Fitting a nanobody to a HARE-type domain

Greasy side chains gain from being buried, while charged ones resist leaving water unless they find a partner. This site presents both: a patch of valine, isoleucine and methionine bordered by arginines. It belongs to an HTH HARE-type domain-containing protein from Acidimicrobiales, and the binder is a nanobody.

Target sequence: MEPMPIRGLLLRRAVLGVLLRERGSMTVAEVVSELHARGVTTSAATHKPPNAVVADLLGYQVRIGRVVRIRRGVYSAMPAAFSRTTKWRCLHWQDGLPTSHEF

Starting nanobody: QVQLQESGGGLVQAGGSLRLSCAASGRTEGLPAMGWFRQAPGKEREFVAAVYLEDNSTYNADSVKGRFTISRDNAKNTVSLQMNSLKPEDTAVYYCAAIYWSDSPRKINVYWGQGTQVTVSS

The predicted pose of the binder on its target:
């Protein structure tokens, strides 16, 4: 089964949820691998490979304080920067995926 | 243990400005980042701004972007938060944070100051 492409708010929540669940730091490649293991990938609409899309997303999350760049290519969520509601939504990101019968 | 000394809070009218300062002392060896968080009554603590001490890059929450500026003072391990165009919704206790991370084990630790009250009146 090919992974489902996701983008926008759902992709953001998926990436943040993966980091929050890890309770540690991850490389960009590790984040992408976890998304693929969950049956999702980044949208091809940007014409960028998944690693590049996730790296760009994480860079922005660093800029707004939700993610810390520990070193080049290695990131961790900053849980103190999430409201309780936002953290819950990120941890439960898969609830936002369409079911297979909708395709 | 790292110690954080905050200063600069107070009462100010809407549209006014304040400058907060925070000095880190004690075990500050290799401190990678400092920042500010705030907590309004009845709300969760939220991120305001941070500076990475290695390269002086800075980051602000969207809610304060363009109005608040974090900067590193000439004194080692001292940061300031310039708060302009203050609004009543900026009323909160502002906490300085020393943010540490490690690779073994991979984790992030945040050490908090005691907080300084900022009150913005209408």
């Amino acid at each position: 089964m090919e992974p489902m492409p996701i983008r926008g708010l759902l992709l953001r929540r998926a990436v943040l949820g993966v980091l929050l669940r890890e309770r540690g730091s991850m490389t960009v490649a590790e984040v992408v691998s976890e998304l693929h293991a969950r049956g999702v990938t980044t949208s091809a609409a940007t014409h960028k490979p998944p690693n590049a899309v996730v790296a760009d997303l994480l860079g922005y999350q660093v800029r707004i304080g939700r993610v810390v760049r520990i070193r080049r290519g290695v990131y961790s969520a900053m849980p103190a920067a999430f409201s309780r509601t936002t953290k819950w939504r990120c941890l439960h990101w898969q609830d936002g995926l369409p079911t297979s019968h909708e395709f | 243990q790292v110690q954080l000394q905050e200063s600069g809070g107070g009462l100010v009218q809407a549209g006014g400005s304040l400058r907060l300062s925070c000095a880190a002392s004690g075990r500050t060896e290799g401190l990678p980042a400092m920042g500010w968080f705030r907590q309004a009554p009845g709300k969760e603590r939220e991120f305001v701004a941070a500076v990475y001490l290695e390269d002086n890059s800075t980051y602000n929450a969207d809610s304060v972007k363009g109005r608040f500026t974090i900067s590193r003072d000439n004194a080692k391990n001292t940061v300031s938060l310039q708060m302009n165009s203050l609004k009543p919704e900026d009323t909160a206790v502002y906490y300085c944070a020393a943010i540490y991370w490690s690779d073994s084990p991979r984790k992030i630790n945040v050490y908090w100051g005691q907080g300084t009250q900022v009150t913005v009146s209408s």

Every structure here is computed, and every verdict on binding comes from those predictions rather than from experiment. Numbering runs sequentially along each chain, without an antibody scheme. Each round makes replacements in the parent, the best design so far, whose CDR loops and framework both meet the target.

Problem: Round 1 changes aspartate 55 to tyrosine in CDR2 and aspartate 103 to serine in CDR3. Asp55 has no steady contact, while Asp103 forms a salt bridge with target Arg71. What does this do to the complex?

Solution: It weakens it, in the prediction, and no reliable pose emerges. Losing the charge opposite Arg71 is a plausible cause, though either replacement could contribute.

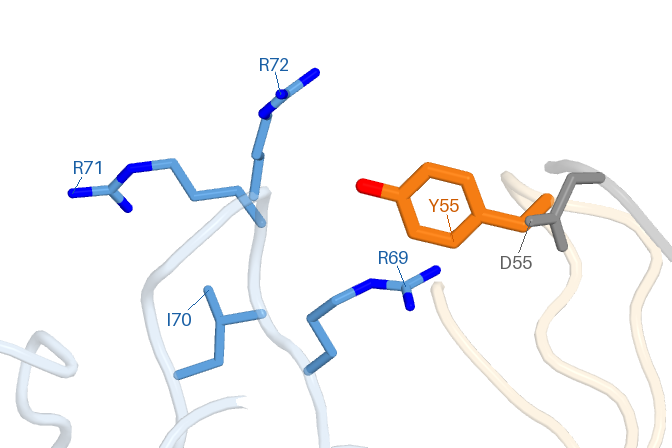
Aspartate 55 to tyrosine, overlaid on the parent's pose near target Arg69, Ile70, Arg71 and Arg72, with the old side chain gray, the new one orange and target residues blue. The close-ups each come from a single predicted structure, whose polar contacts are dashed; the text follows the consensus of the predictions, so the two can differ.

Problem: Round 2 changes tyrosine 52 to asparagine. This CDR2 tyrosine rests on target Val68 and hydrogen-bonds to the Arg69 backbone. Does the replacement damage the interface?

Solution: Yes, predicted binding suffers, and the placement becomes uncertain. Asparagine can hydrogen-bond, but probably lacks the reach and broad face to cover this strand.

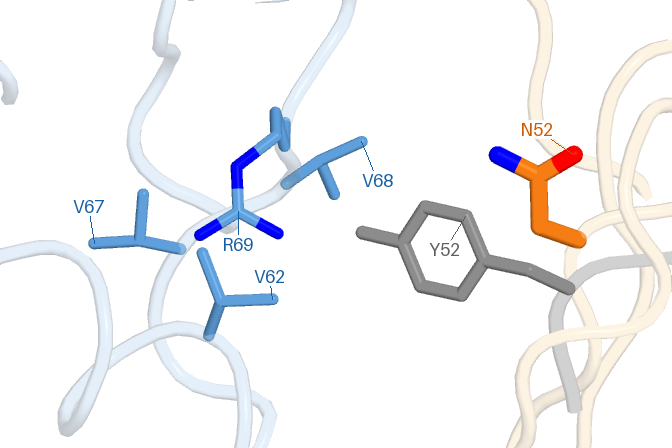
Tyrosine 52 to asparagine, beside target Val62, Val68 and Arg69.

Problem: Round 3 changes aspartate 55 to lysine and tyrosine 59 to methionine, both in CDR2. Asp55 has no regular partner, and Tyr59 lies against target Val62 and Arg63. Would this variant be preferred?

Solution: No, the parent is predicted to bind better, and the variant finds no dependable pose. Lysine brings positive charge toward an arginine-rich surface and methionine gives up a flat ring, so either could be responsible.

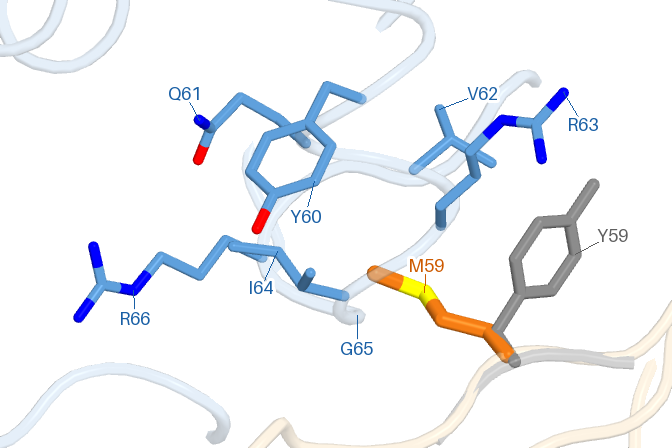
Tyrosine 59 to methionine, overlaid on the parent's pose near target Val62, Arg63 and Ile64.

Problem: Round 4 changes tyrosine 52 to valine, replacing the residue that contacts target Val68 and the Arg69 backbone. Could this give a tighter hold?

Solution: No, the modelled hold is looser, with no trustworthy pose. Valine is greasy but short and has no polar group, so hydrophobicity alone seems insufficient here.

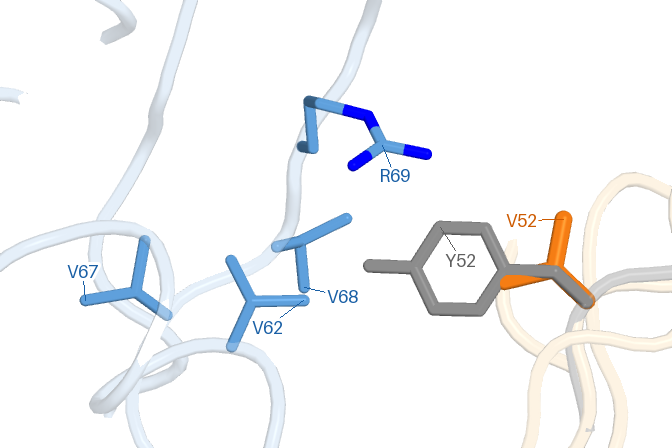
Tyrosine 52 to valine, overlaid on the parent's pose beside target Val62, Val68 and Arg69.

Problem: Round 5 changes tryptophan 101 to methionine and aspartate 103 to tyrosine in CDR3. Trp101 covers target Val68 and Ile70, and Asp103 pairs with Arg71. Should we expect a boost?

Solution: No, expect a decline in binding, with the pose unresolved. An aromatic ring and a salt bridge disappear together, and their costs cannot be separated.

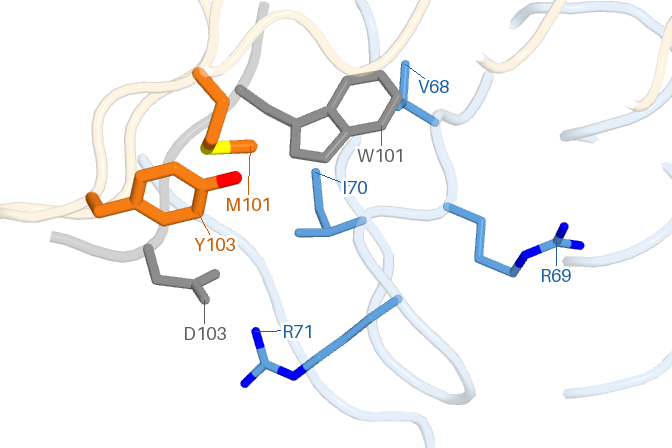
Tryptophan 101 to methionine and aspartate 103 to tyrosine, along target Val68, Arg69, Ile70 and Arg71.

Problem: Round 6 changes tyrosine 52 to phenylalanine and aspartate 55 to tyrosine. Tyr52 meets target Val68 and the Arg69 backbone, while Asp55 makes no lasting contact. What happens to the strength of the complex?

Solution: Its computed strength falls, and the docking is uncertain. Phenylalanine keeps the ring without the hydroxyl, which may matter, but Tyr55 also appeared in the weaker variant of round 1.

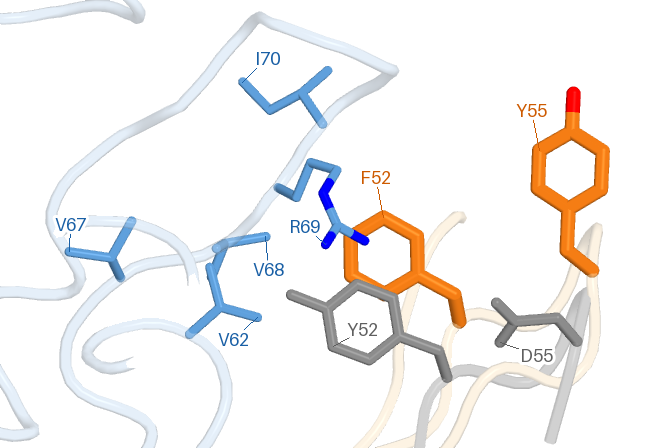
Tyrosine 52 to phenylalanine and aspartate 55 to tyrosine, near target Val62, Val68, Arg69 and Ile70.

Problem: Round 7 changes alanine 33 to proline in CDR1 and tryptophan 101 to tyrosine. Ala33 has no steady contact, while Trp101 spans target Val68 and Ile70. Does the pair damage the interface?

Solution: No, predicted binding improves greatly, and this becomes the parent. Pro33 settles against Val68, while Tyr101 keeps Ile70. Elsewhere, binder Ile99 reaches Val68, Tyr52 leans on Arg69, and Tyr59 hydrogen-bonds to Arg69. Binder Arg106 stops packing against Ser25, and Ile108 leaves Val68. The smaller ring may let neighbors close around Val68, and proline may stiffen its loop, but neither replacement is tested alone.

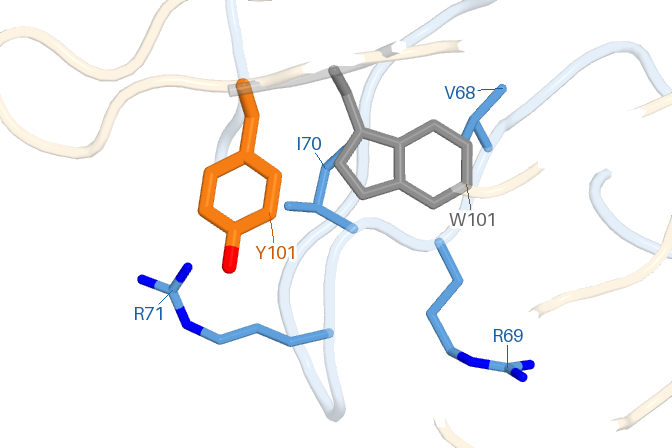
Tryptophan 101 to tyrosine, beside target Val68, Arg69, Ile70 and Arg71.

Problem: Round 8 changes tyrosine 59 to asparagine and, in CDR3, lysine 107 to glutamine. Tyr59 contacts target Val62 and Arg63 and hydrogen-bonds to Arg69, while Lys107 only grazes Gly24. Would this variant engage the target better?

Solution: No, the parent is far ahead in predicted binding, and the variant has no convincing pose. Tyr59 has more contact to lose, making it the likelier cause.

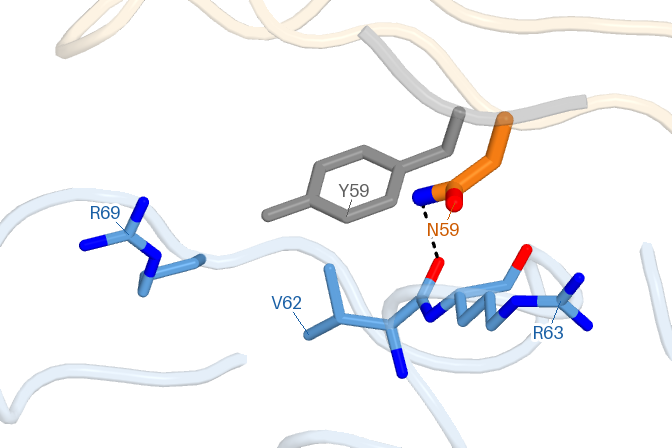
Tyrosine 59 to asparagine, near target Val62, Arg63 and Arg69.

Problem: Round 9 changes arginine 106 to tyrosine in CDR3. Arg106 forms a salt bridge with target Glu30, but also sits near the like-charged Arg71. Could tyrosine tighten the hold?

Solution: No, the predicted hold is much looser, and no reliable placement remains. The pairing with Glu30 apparently outweighs any repulsion from Arg71.

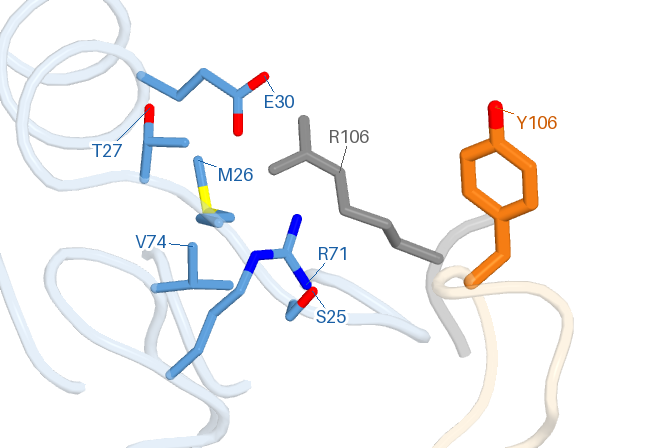
Arginine 106 to tyrosine, among target Ser25, Met26, Glu30 and Arg71.

Problem: Round 10 changes isoleucine 99 to valine in CDR3, where Ile99 touches target Val68 and Met78. Should we expect stronger binding?

Solution: Yes, a boost is predicted, and Val99 is carried forward. It keeps Val68 and gives up Met78. The contacts alone do not explain the gain, though one less carbon might ease crowding.

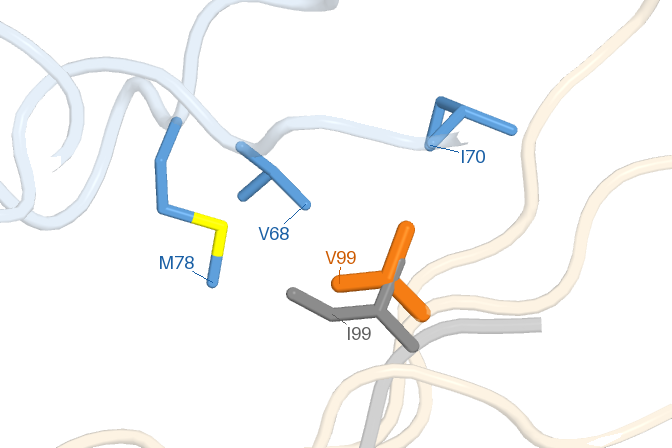
Isoleucine 99 to valine, near target Val68, Ile70 and Met78.

Problem: Round 11 changes tyrosine 52 to asparagine in the updated parent. Tyr52 now lies against target Val62, Val68 and Arg69, and still hydrogen-bonds to the Arg69 backbone. What does this do to the complex?

Solution: The prediction is a far weaker complex with no settled pose. As in round 2, a short amide seems unable to stand in for the ring.

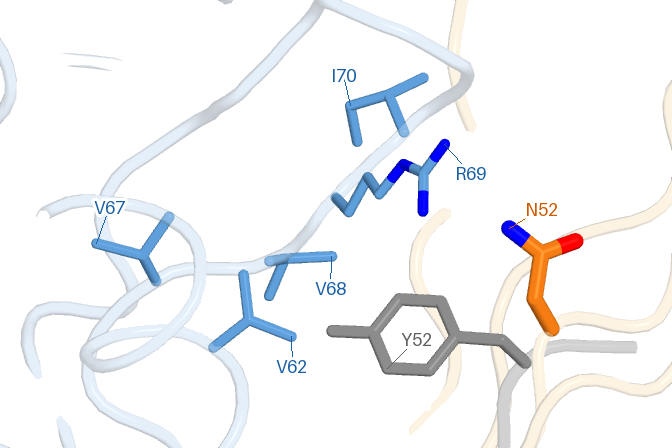
Tyrosine 52 to asparagine, with target Val62, Val68, Arg69 and Ile70.

Problem: Round 12 changes tyrosine 59 to aspartate and arginine 106 to asparagine. Tyr59 rests on target Val62 and Arg63, while Arg106 pairs with Glu30 and hydrogen-bonds to the Ser25 backbone. Is the interface harmed?

Solution: Yes, modelled binding suffers badly, and the pose is lost. Both replacements shorten a contacting side chain, and any attraction between Asp59 and the target's arginines apparently fails to compensate.

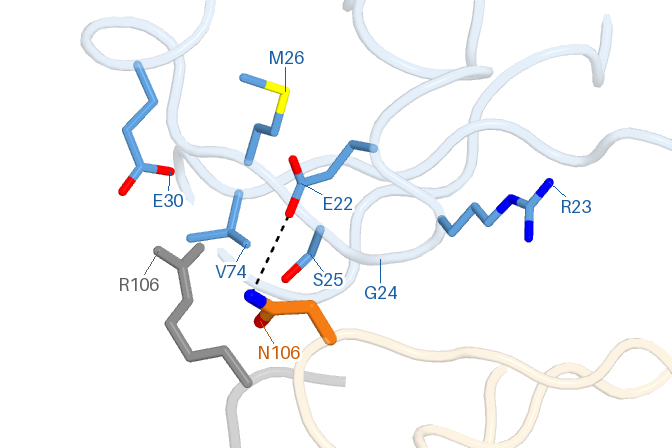
Arginine 106 to asparagine, near target Gly24, Ser25, Met26 and Glu30.

Problem: Round 13 changes glutamate 54 to aspartate in CDR2 and lysine 107 to arginine. Glu54 brushes target Ile70 and Arg71, and Lys107 now has no steady partner. Would this variant be preferred?

Solution: Yes, it is predicted to bind better, and both replacements are kept. Asp54 forms a salt bridge with target Arg69, while Arg107 just skims Arg23 and Gly24. The shorter acid may position its charge better, although the pair is only tested together.

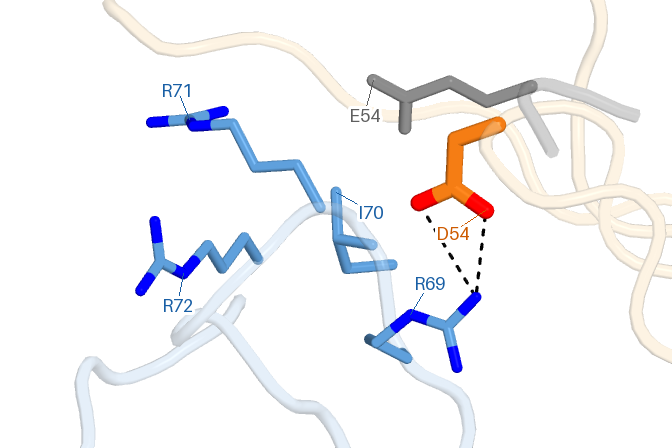
Glutamate 54 to aspartate, beside target Arg69, Ile70, Arg71 and Arg72.

Problem: Round 14 changes the binder's glycine 30 to asparagine in CDR1 and serine 57 to isoleucine in CDR2. Gly30 makes no consistent contact, and Ser57 lightly touches target Arg69. Could these tighten the hold?

Solution: No, the computed hold is looser. Neither new residue adds contact. Meanwhile, binder Asp55 loses the salt bridge it has formed with Arg69 in the parent, and Arg106 loses its hydrogen bond to the Ser25 backbone. A shift in the loops could account for this.

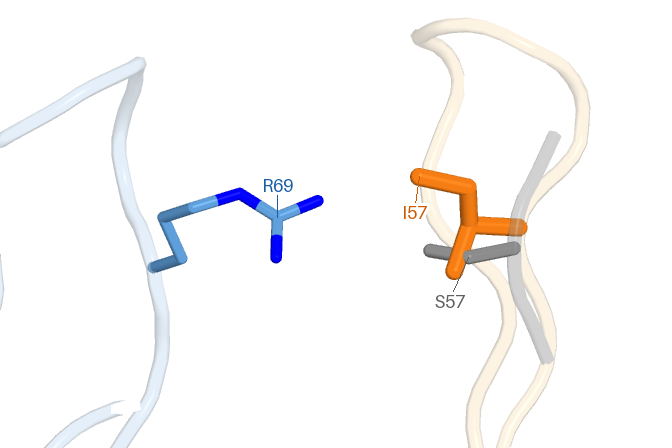
Serine 57 to isoleucine, next to target Arg69.

Problem: Round 15 changes isoleucine 108 to methionine in CDR3, where Ile108 sits against target Gly24, Ile70 and Ser76. Should we expect a boost?

Solution: No, expect about the same binding, so the parent stays. Met108 keeps Ile70 and Ser76 but loses Gly24, suggesting that this spot accepts more than one hydrophobic shape.

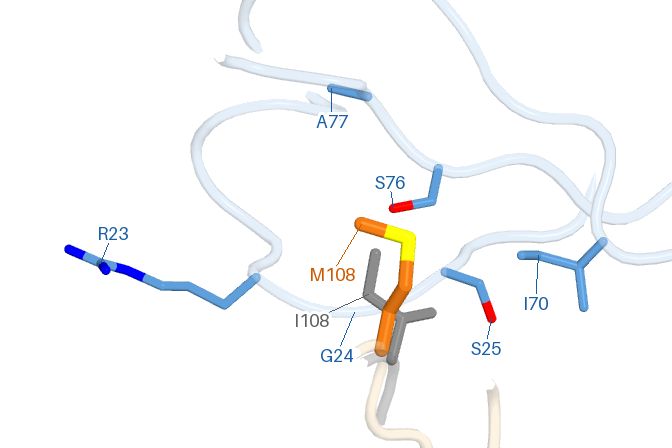
Isoleucine 108 to methionine, near target Gly24, Ile70 and Ser76.

Problem: Round 16 changes tyrosine 59 to tryptophan and tyrosine 101 to arginine. Tyr59 contacts target Val62 and Arg63, and Tyr101 covers Ile70. What happens to the strength of the complex?

Solution: Predicted strength drops sharply, with no credible pose. Tryptophan may be too bulky, or arginine may suit neither Ile70 nor the target's neighboring positive charges.

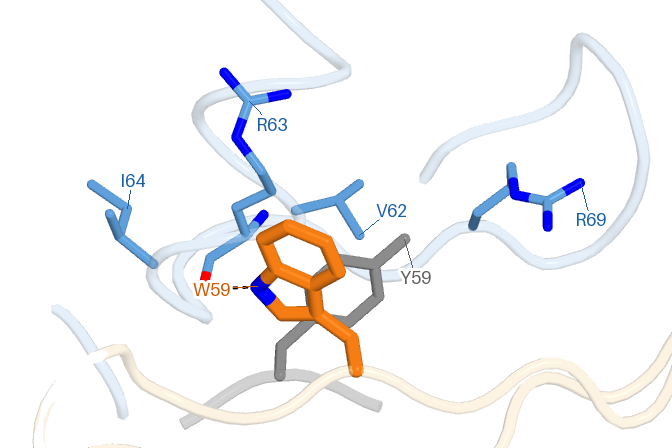
Tyrosine 59 to tryptophan, beside target Val62, Arg63, Ile64 and Arg69.

The best design comes from round 13 and carries Pro33, Asp54, Val99, Tyr101 and Arg107. Its interface is confidently modelled, and its predicted binding is far better than that of the start.

Final nanobody: QVQLQESGGGLVQAGGSLRLSCAASGRTEGLPPMGWFRQAPGKEREFVAAVYLDDNSTYNADSVKGRFTISRDNAKNTVSLQMNSLKPEDTAVYYCAAVYYSDSPRRINVYWGQGTQVTVSS

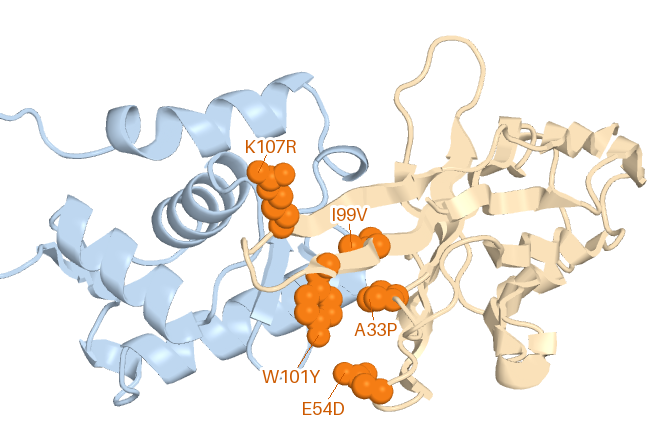
The final complex, with the target pale blue, the binder pale orange and the side chains that differ from the start as orange spheres.

The predictions favor snug, nonpolar cover for the target's central strand: binder Pro33 and Val99 on Val68, and Tyr101 with isoleucine or methionine at 108 on Ile70. They favor tyrosine at 52, which combines packing with a hydrogen bond to the Arg69 backbone, and at 59, against Val62 and Arg63. Around that core they favor complementary charges, with binder Asp54 and Asp55 facing Arg69, Asp103 facing Arg71, and Arg106 reaching Glu30 and the Ser25 backbone.

The rest of the interface is never varied. Binder Phe37, Val110 and Trp112 cover the region around target Met78 and Ala80, Phe47 meets Ile64 and Gly65, and Glu44 contacts Ser83 and the Arg84 backbone.

The clearest things to avoid are shrinking Tyr52 and removing the charge of Arg106. Replacing Tyr59, Asp55 or Asp103, or putting a nonaromatic residue at 101, also looks unfavorable, though that evidence comes only from paired replacements.